Designing a nanobody against elongation factor P

The site on this target, elongation factor P from Sphingomonadales, poses a problem of mixed chemistry. Leucines, valines and an isoleucine lie among acidic, basic and neutral polar side chains, spread over strands, loops and a little helix. A binder has to cover the nonpolar surface while accommodating charges of both signs.

Target sequence, which may represent a single domain: MPILVAAVCLAAPAPALSQSGAPLTTLPVGRYQCSLPGDAGGAAWVPIEELRFSIKNASRYLSPQGDGTYLMRGKELVFTRGPLKDQRFQRMGTSILRKIGVDGSLSRLRCVRTGPLQ

Starting nanobody (VHH) sequence: QVQLQESGGGLVQAGGSLRLSCAASGTIGNIIFTGWYRQAPGKQREWVAGILDTGRTYYADFVKGRFTISRDNAKNTVFLQMNSLKPEDTAVYYCNRIYDTASGASSPWGKGTQVTVSS

Co-folded model of the target and the binder:
Amino acid sequence: MPILVAAVCLAAPAPALSQSGAPLTTLPVGRYQCSLPGDAGGAAWVPIEELRFSIKNASRYLSPQGDGTYLMRGKELVFTRGPLKDQRFQRMGTSILRKIGVDGSLSRLRCVRTGPLQ
Amino acid sequence: QVQLQESGGGLVQAGGSLRLSCAASGTIGNIIFTGWYRQAPGKQREWVAGILDTGRTYYADFVKGRFTISRDNAKNTVFLQMNSLKPEDTAVYYCNRIYDTASGASSPWGKGTQVTVSS
């Protein structure tokens, strides 16, 4: 079975919809690279450079197209200002994020912390 | 597989406008991102503009408000409206669309469309 929904969604806590009242947290400072699974004939992961970002501090991020703000509520990341505004992710661990699509479904796109700020 | 067709390029005088189109066909997964890129002779391909699945748009600094990216989801088409064109905008323009499909990532490139801006 896909690692995506079945394995992760059965672990509590549930997706962002169940996060009402969850405490605000922060995402680890550093550079994040986003990727999708590759096809069988290619690399295991295909980086999507246009979606990369860096977490600067408790509320700020940088991207190639400019900076902005983010908010963590429980395990849901929401970009609140800037080039990535309205992108949503579910935090899957300390530094792994999975995109939540506009239809609310959990995408196979993931963003992973790859290193400290430069 | 997703296939892309760029169109709308041509020869224009400086100060003129063009509207490029990027139409997608074939089996289409969930769209993640669409970008416009350009490549002038002897130069590397460079990013011009992008639109996210959320509808947010963003632009390279050299655009300076001259270009506007937009989309028509019903026709699986993304547009680049280019105004106030300059000779340095002369290039082949490519779209690249990134899909999350059941069989893996799909990020096709089209053949491109030539834009030539005369001084």

Every structure and outcome here is a computer prediction of the interface, and none is a laboratory measurement. Residues are numbered sequentially along each chain, without an antibody numbering scheme. A script chooses the substitutions, and each trial is built on and compared with the running best, initially the starting design.

Trial 1 changes L to G at position 52, in CDR2. Binding after this substitution is predicted to be much weaker. The binder's leucine rests against target L51 and Q87, whereas the glycine variant has no reliable docked arrangement. Removing the side chain probably uncovers nonpolar surface and makes the loop more flexible.

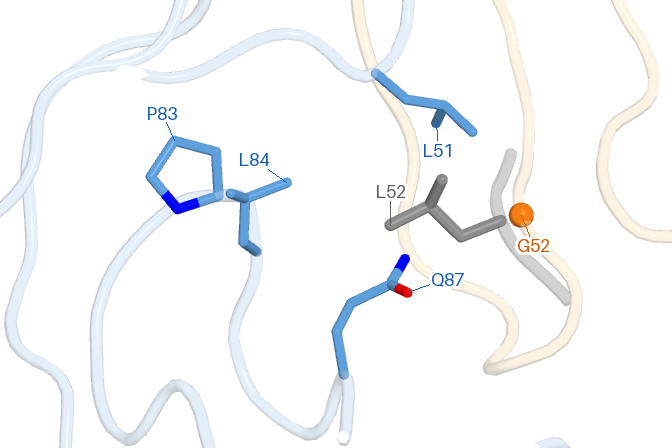
L to G at position 52 near target L51, P83, L84 and Q87, with the old side chain gray, the new one orange and target residues blue, as in all close-ups. In every panel, a dashed line is a polar contact in that particular model; the description keeps to bonds found in a majority of the models.

Trial 2 changes D to R at position 53, also in CDR2. This likely disfavors complex formation, and strongly. The aspartate forms a salt bridge with target K99, hydrogen bonds to target Q87 and touches target V102. With arginine, the complex cannot be modelled with confidence, plausibly because a long, positive side chain now faces the lysine.

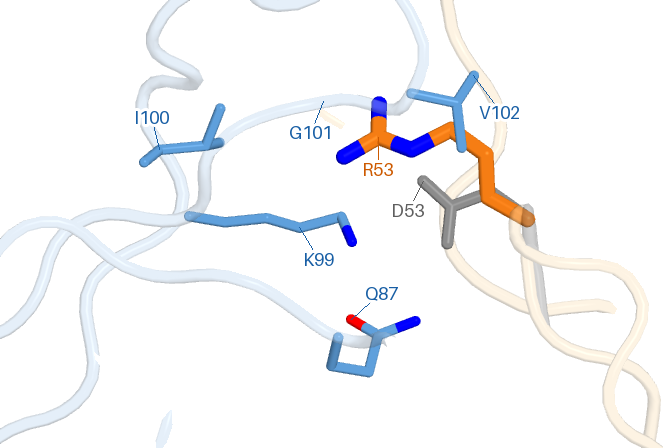
D to R at position 53, laid onto the earlier design's pose, with target Q87, K99, I100, G101 and V102.

Trial 3 substitutes Y to F at position 99, in CDR3. Relative to the running best, predicted binding improves. Either ring only grazes target L36. Elsewhere, binder T54 comes against target Q87 as binder L52 leaves it, binder Y37 loses its hydrogen bond to target E50, and a like-charge approach between binder R56 and target K85 disappears. That relief may help, but the contacts do not clearly explain why deleting a hydroxyl matters. F99 is carried forward.

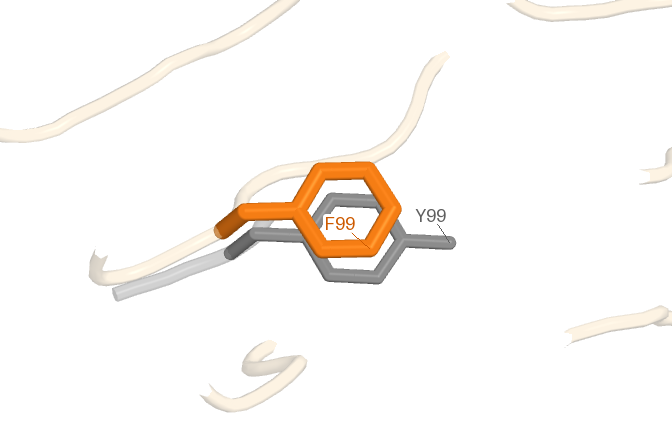
Y to F at position 99, with no target residue close enough to be drawn.

Trial 4 changes D to W at position 100, in CDR3. As a result, computed affinity decreases sharply. The aspartate lies against target L36, hydrogen bonds to target S107 and pairs with the charge of target R108. Tryptophan yields no trustworthy model of the complex, which suggests that a bulky, neutral ring fits poorly among these partners.

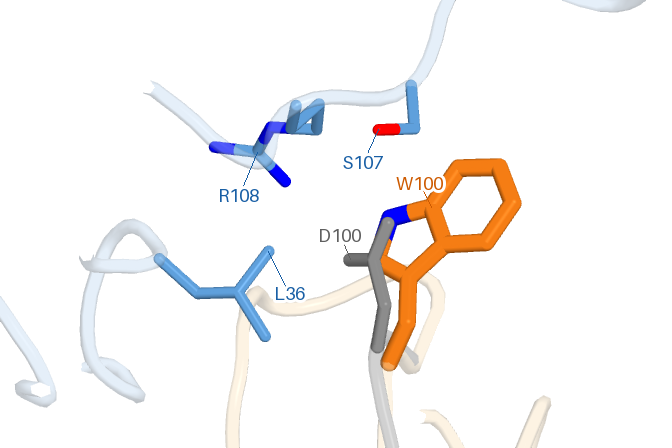
D to W at position 100, with target L36, S107 and R108.

Trial 5 changes A to L at position 102, in CDR3. Carrying it, the modelled complex appears about as stable as the running best. The alanine's backbone hydrogen bond to target R108 gives way to a glancing contact. Binder I32, F33 and Y37 gain contacts while binder L52, T54 and D100 lose some, so the shifts may cancel. Alanine stays.

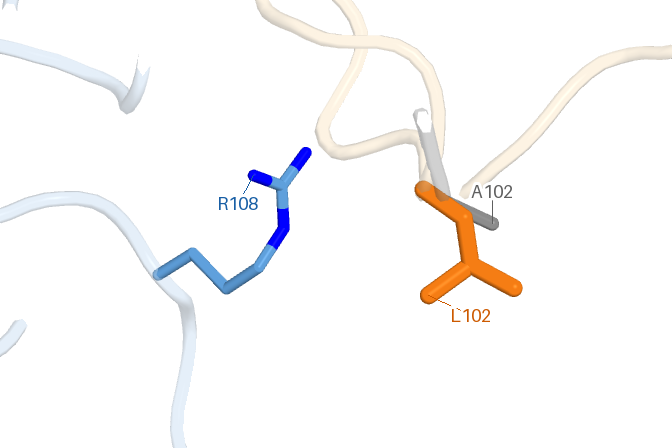
A to L at position 102, beside target R108.

Trial 6 changes R to K at position 56, in CDR2. Binding after this substitution is expected to be weaker. Arginine lies along target K85, while lysine settles against target P83, and binder Y58 loses its hydrogen bond to the backbone of that proline. Both side chains are positive, so the difference presumably lies in arginine's reach or its flat guanidinium group. Arginine stays.

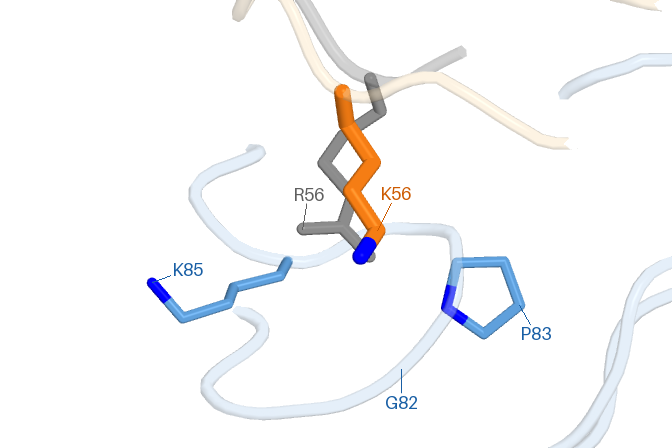
R to K at position 56, with target G82, P83 and K85.

Trial 7 combines R to Y at position 56 and Y to L at position 58, both in CDR2, with S to I at position 103, in CDR3. The set likely disfavors complex formation. Binder Y56 shifts from target K85 to P83, as lysine does. Binder L58 still touches target Q65 but loses P83, having no hydroxyl to bond to its backbone. Position 103 stays at the fringe, brushing target D39 and R108. Other contacts come and go, and no single substitution can be blamed. None is kept.

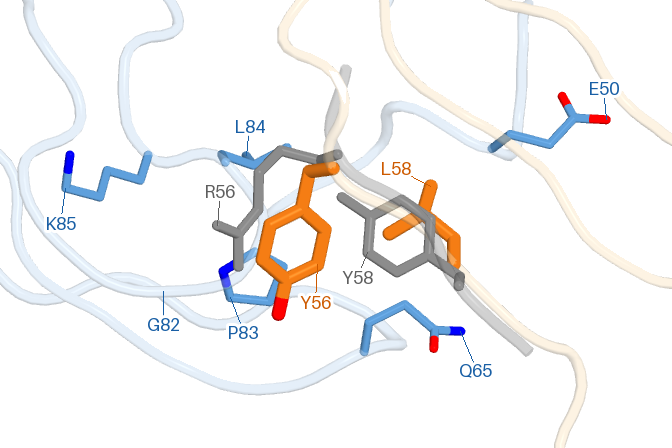
Y to L at position 58 and R to Y at position 56, with target E50, Q65, G82, P83, L84 and K85.

Trial 8 substitutes F to I at position 33, in CDR1. Relative to the running best, predicted binding persists essentially unchanged. Both side chains sit against target E50, and neither can pair with its carboxylate, so the aromatic ring seems to offer nothing special. The running best keeps phenylalanine.

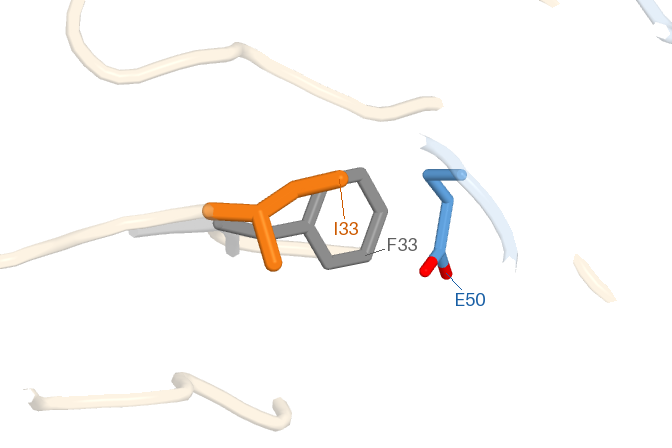
F to I at position 33, beside target E50.

Trial 9 changes T to E at position 54, in CDR2. As a result, expected affinity decreases steeply. Threonine fits against target D86 and Q87, and the glutamate variant has no dependable placement on the target. A longer, negative side chain may be repelled by D86, and it would also sit next to the binder's own D53.

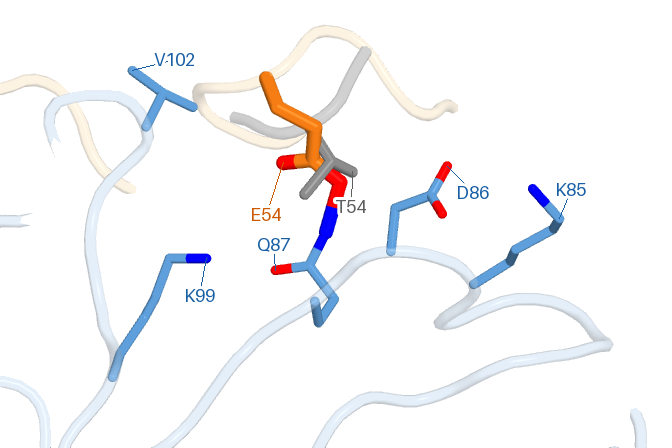
T to E at position 54, with target K85, D86, Q87, K99 and V102.

Trial 10 changes F to R at position 33. Carrying it, the modelled complex appears more stable than the running best. Arginine preserves the close contact with target E50 and adds a salt bridge to it. Since isoleucine makes no difference here, the complementary charge is the likely source of the gain. R33 joins F99 in the running best.

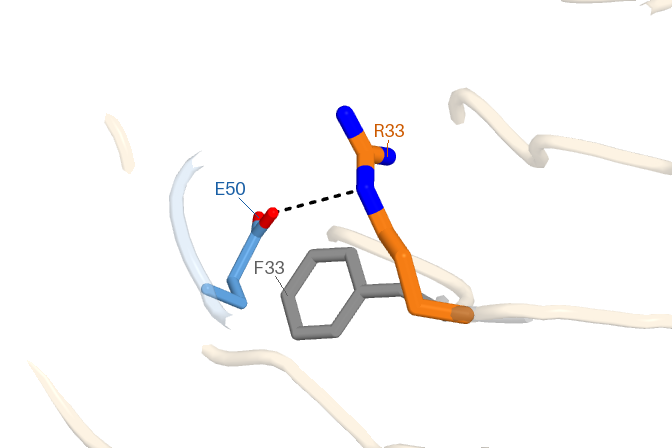
F to R at position 33, beside target E50.

Trial 11 combines Y to Q at position 58 and Y to K at position 59, both in CDR2, with F to Y at position 99, the starting residue. Binding after these substitutions is predicted to be stronger. Binder Q58 gives up target P83, keeps Q65, and now lies against target E50 and hydrogen bonds to its backbone. Position 59, previously without a lasting contact, hydrogen bonds through its own backbone to target Q65. Position 99 still just skims target L36.

Elsewhere, binder N30 gains hydrogen bonds to target D103 and S105, while binder D100 loses its salt bridge with target R108. The new hydrogen bonds may account for the gain, but credit cannot be divided among the three substitutions. All are carried forward alongside R33.

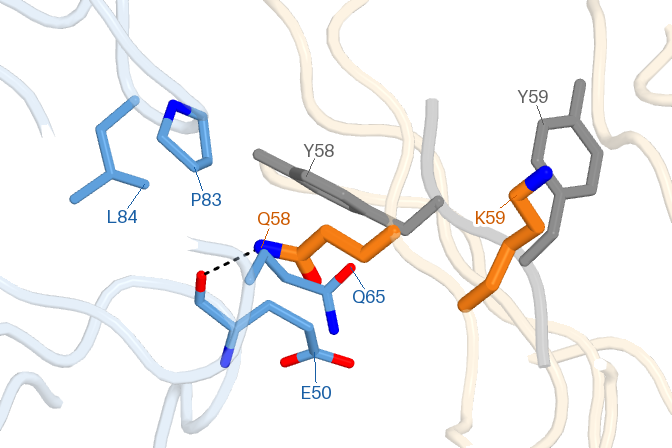
Y to Q at position 58 and Y to K at position 59, with target E50, Q65, P83 and L84.

Trial 12 combines N to V at position 30, in CDR1, D to N at position 53 and K to I at position 59. Together they likely disfavor complex formation by a wide margin. Valine cannot make the hydrogen bonds to target D103 and S105. Asparagine at 53 keeps the bond to target Q87 but loses the salt bridge with target K99 and the contact with V102. Isoleucine at 59 retains the backbone bond to target Q65. The losses point toward positions 30 and 53, though neither is isolated, and the set is dropped.

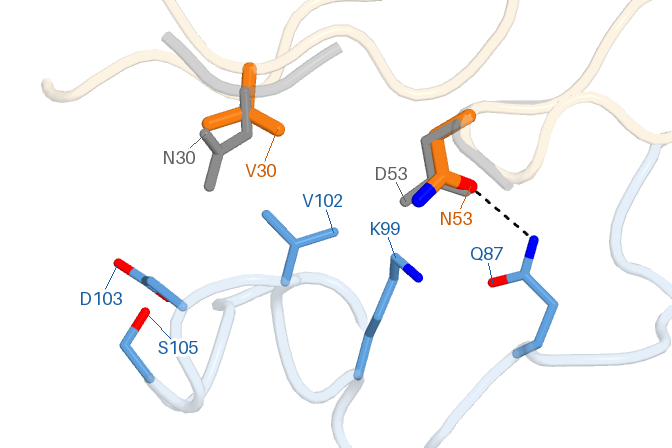
D to N at position 53 and N to V at position 30, with target Q87, K99, V102, D103 and S105.

Trial 13 substitutes I to Q at position 98, in CDR3. Relative to the running best, computed binding holds about level. Glutamine keeps the contact with target I48 and also reaches target L36. Binder D100 regains its salt bridge and a backbone hydrogen bond with target R108, while binder N30 loses its bond to target D103. The exchange seems even, and isoleucine stays.

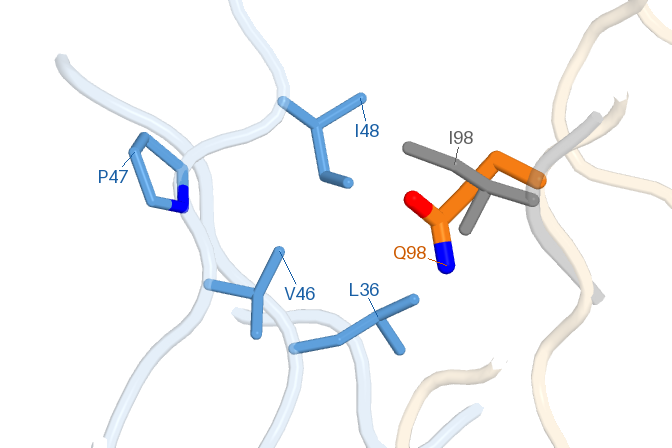
I to Q at position 98, with target L36, V46, P47 and I48.

Trial 14 repeats A to L at position 102 on the current running best. As a result, predicted affinity roughly holds. This time alanine is only marginally in touch with target R108, and the leucine variant makes the backbone hydrogen bond, the reverse of trial 5. Neither that bond nor the side chain's size seems to count for much, and alanine remains.

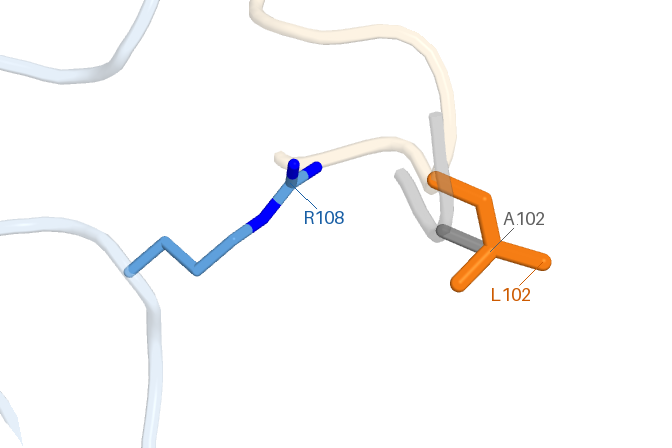
A to L at position 102, beside target R108.

Trial 15 changes Y to K at position 99. Carrying it, the modelled complex appears less stable than the running best. Lysine, like tyrosine, hardly reaches target L36. Binder D100 gains a bond to the backbone of target R108, and binder N30 loses its bond to target D103. Trial 13 shows similar shifts at no cost, so the contacts leave this result unexplained. An aromatic ring here may help shape CDR3, and tyrosine stays.

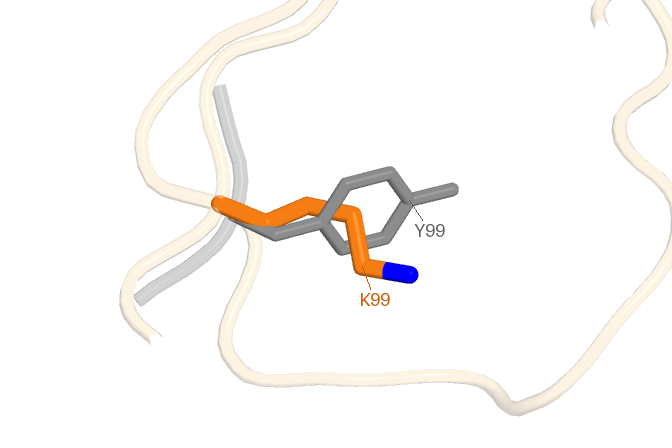
Y to K at position 99, with no target residue close enough to be drawn.

Trial 16 changes I to L at position 98. Binding after this substitution is expected to be about the same. Leucine meets target L36 as well as I48, while binder N30 again loses its bond to target D103. Isoleucine, glutamine and leucine all reach I48, suggesting that a medium-sized neutral side chain suffices. Isoleucine is retained.

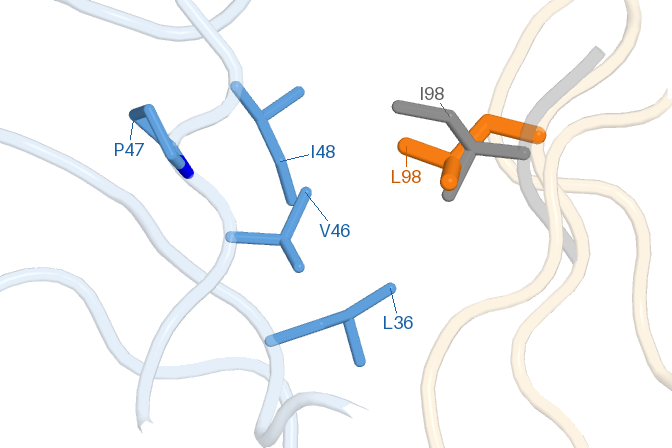
I to L at position 98, with target L36, V46, P47 and I48.

Trial 17 changes D to F at position 53. This likely disfavors complex formation severely. Phenylalanine can replace neither the salt bridge with target K99 nor the hydrogen bond to target Q87, and no convincing bound arrangement emerges. The arginine, asparagine and phenylalanine variants all lack the negative charge, which is the simplest reading of their poor showing.

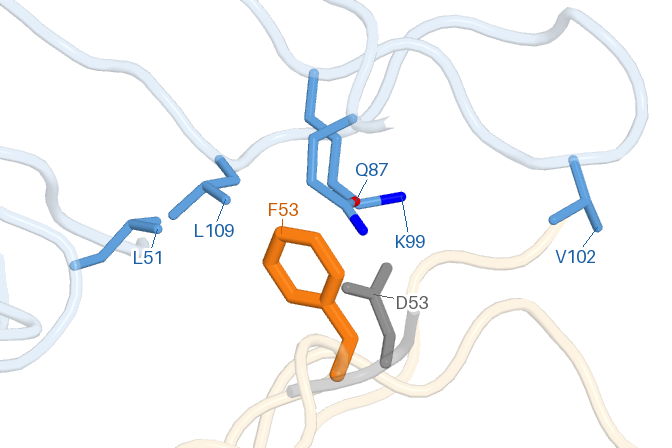
D to F at position 53, with target L51, Q87, K99, V102 and L109.

The overall best is the design from trial 11, which has a confidently modelled interface and is predicted to bind far better than the start. It differs from the start by F to R at position 33, Y to Q at position 58 and Y to K at position 59.

Final sequence: QVQLQESGGGLVQAGGSLRLSCAASGTIGNIIRTGWYRQAPGKQREWVAGILDTGRTQKADFVKGRFTISRDNAKNTVFLQMNSLKPEDTAVYYCNRIYDTASGASSPWGKGTQVTVSS

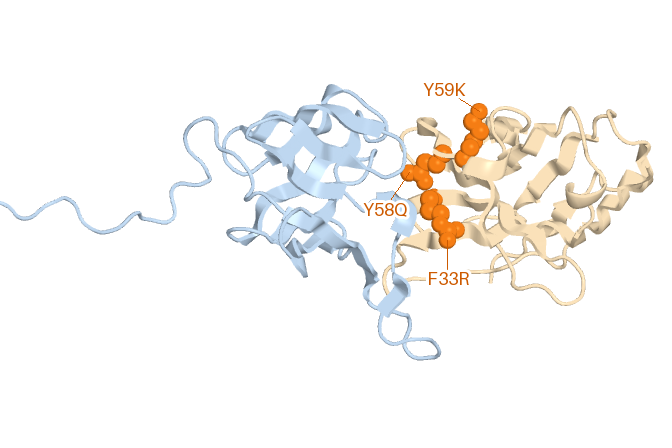
The whole final complex, with the target pale blue, the binder pale orange and the side chains that differ from the start as orange spheres.

Against this target, the predictions favor matched charges supported by nonpolar contact. They favor aspartate at binder position 53, facing target K99 and Q87, and arginine at 33, facing target E50. In CDR2 they also favor leucine at 52 against target L51, a small neutral threonine at 54 beside target D86, and arginine at 56 along target K85. Binder Q58 and K59, near target E50 and Q65, are supported only as part of a set, and the evidence for N30 bonding to target D103 and S105 is likewise indirect.

In CDR3, the predictions favor keeping aspartate at 100 near target S107 and R108, and an aromatic residue at 99. Binder T101 and A105 add backbone hydrogen bonds to target R108 and P37, though neither is varied. Positions 98 and 102 tolerate the neutral replacements tried, without gain. The changes most clearly disfavored are stripping the side chain from 52, removing the charge from 53, placing glutamate at 54 and putting a bulky ring at 100, with smaller predicted penalties for lysine at 56 or 99.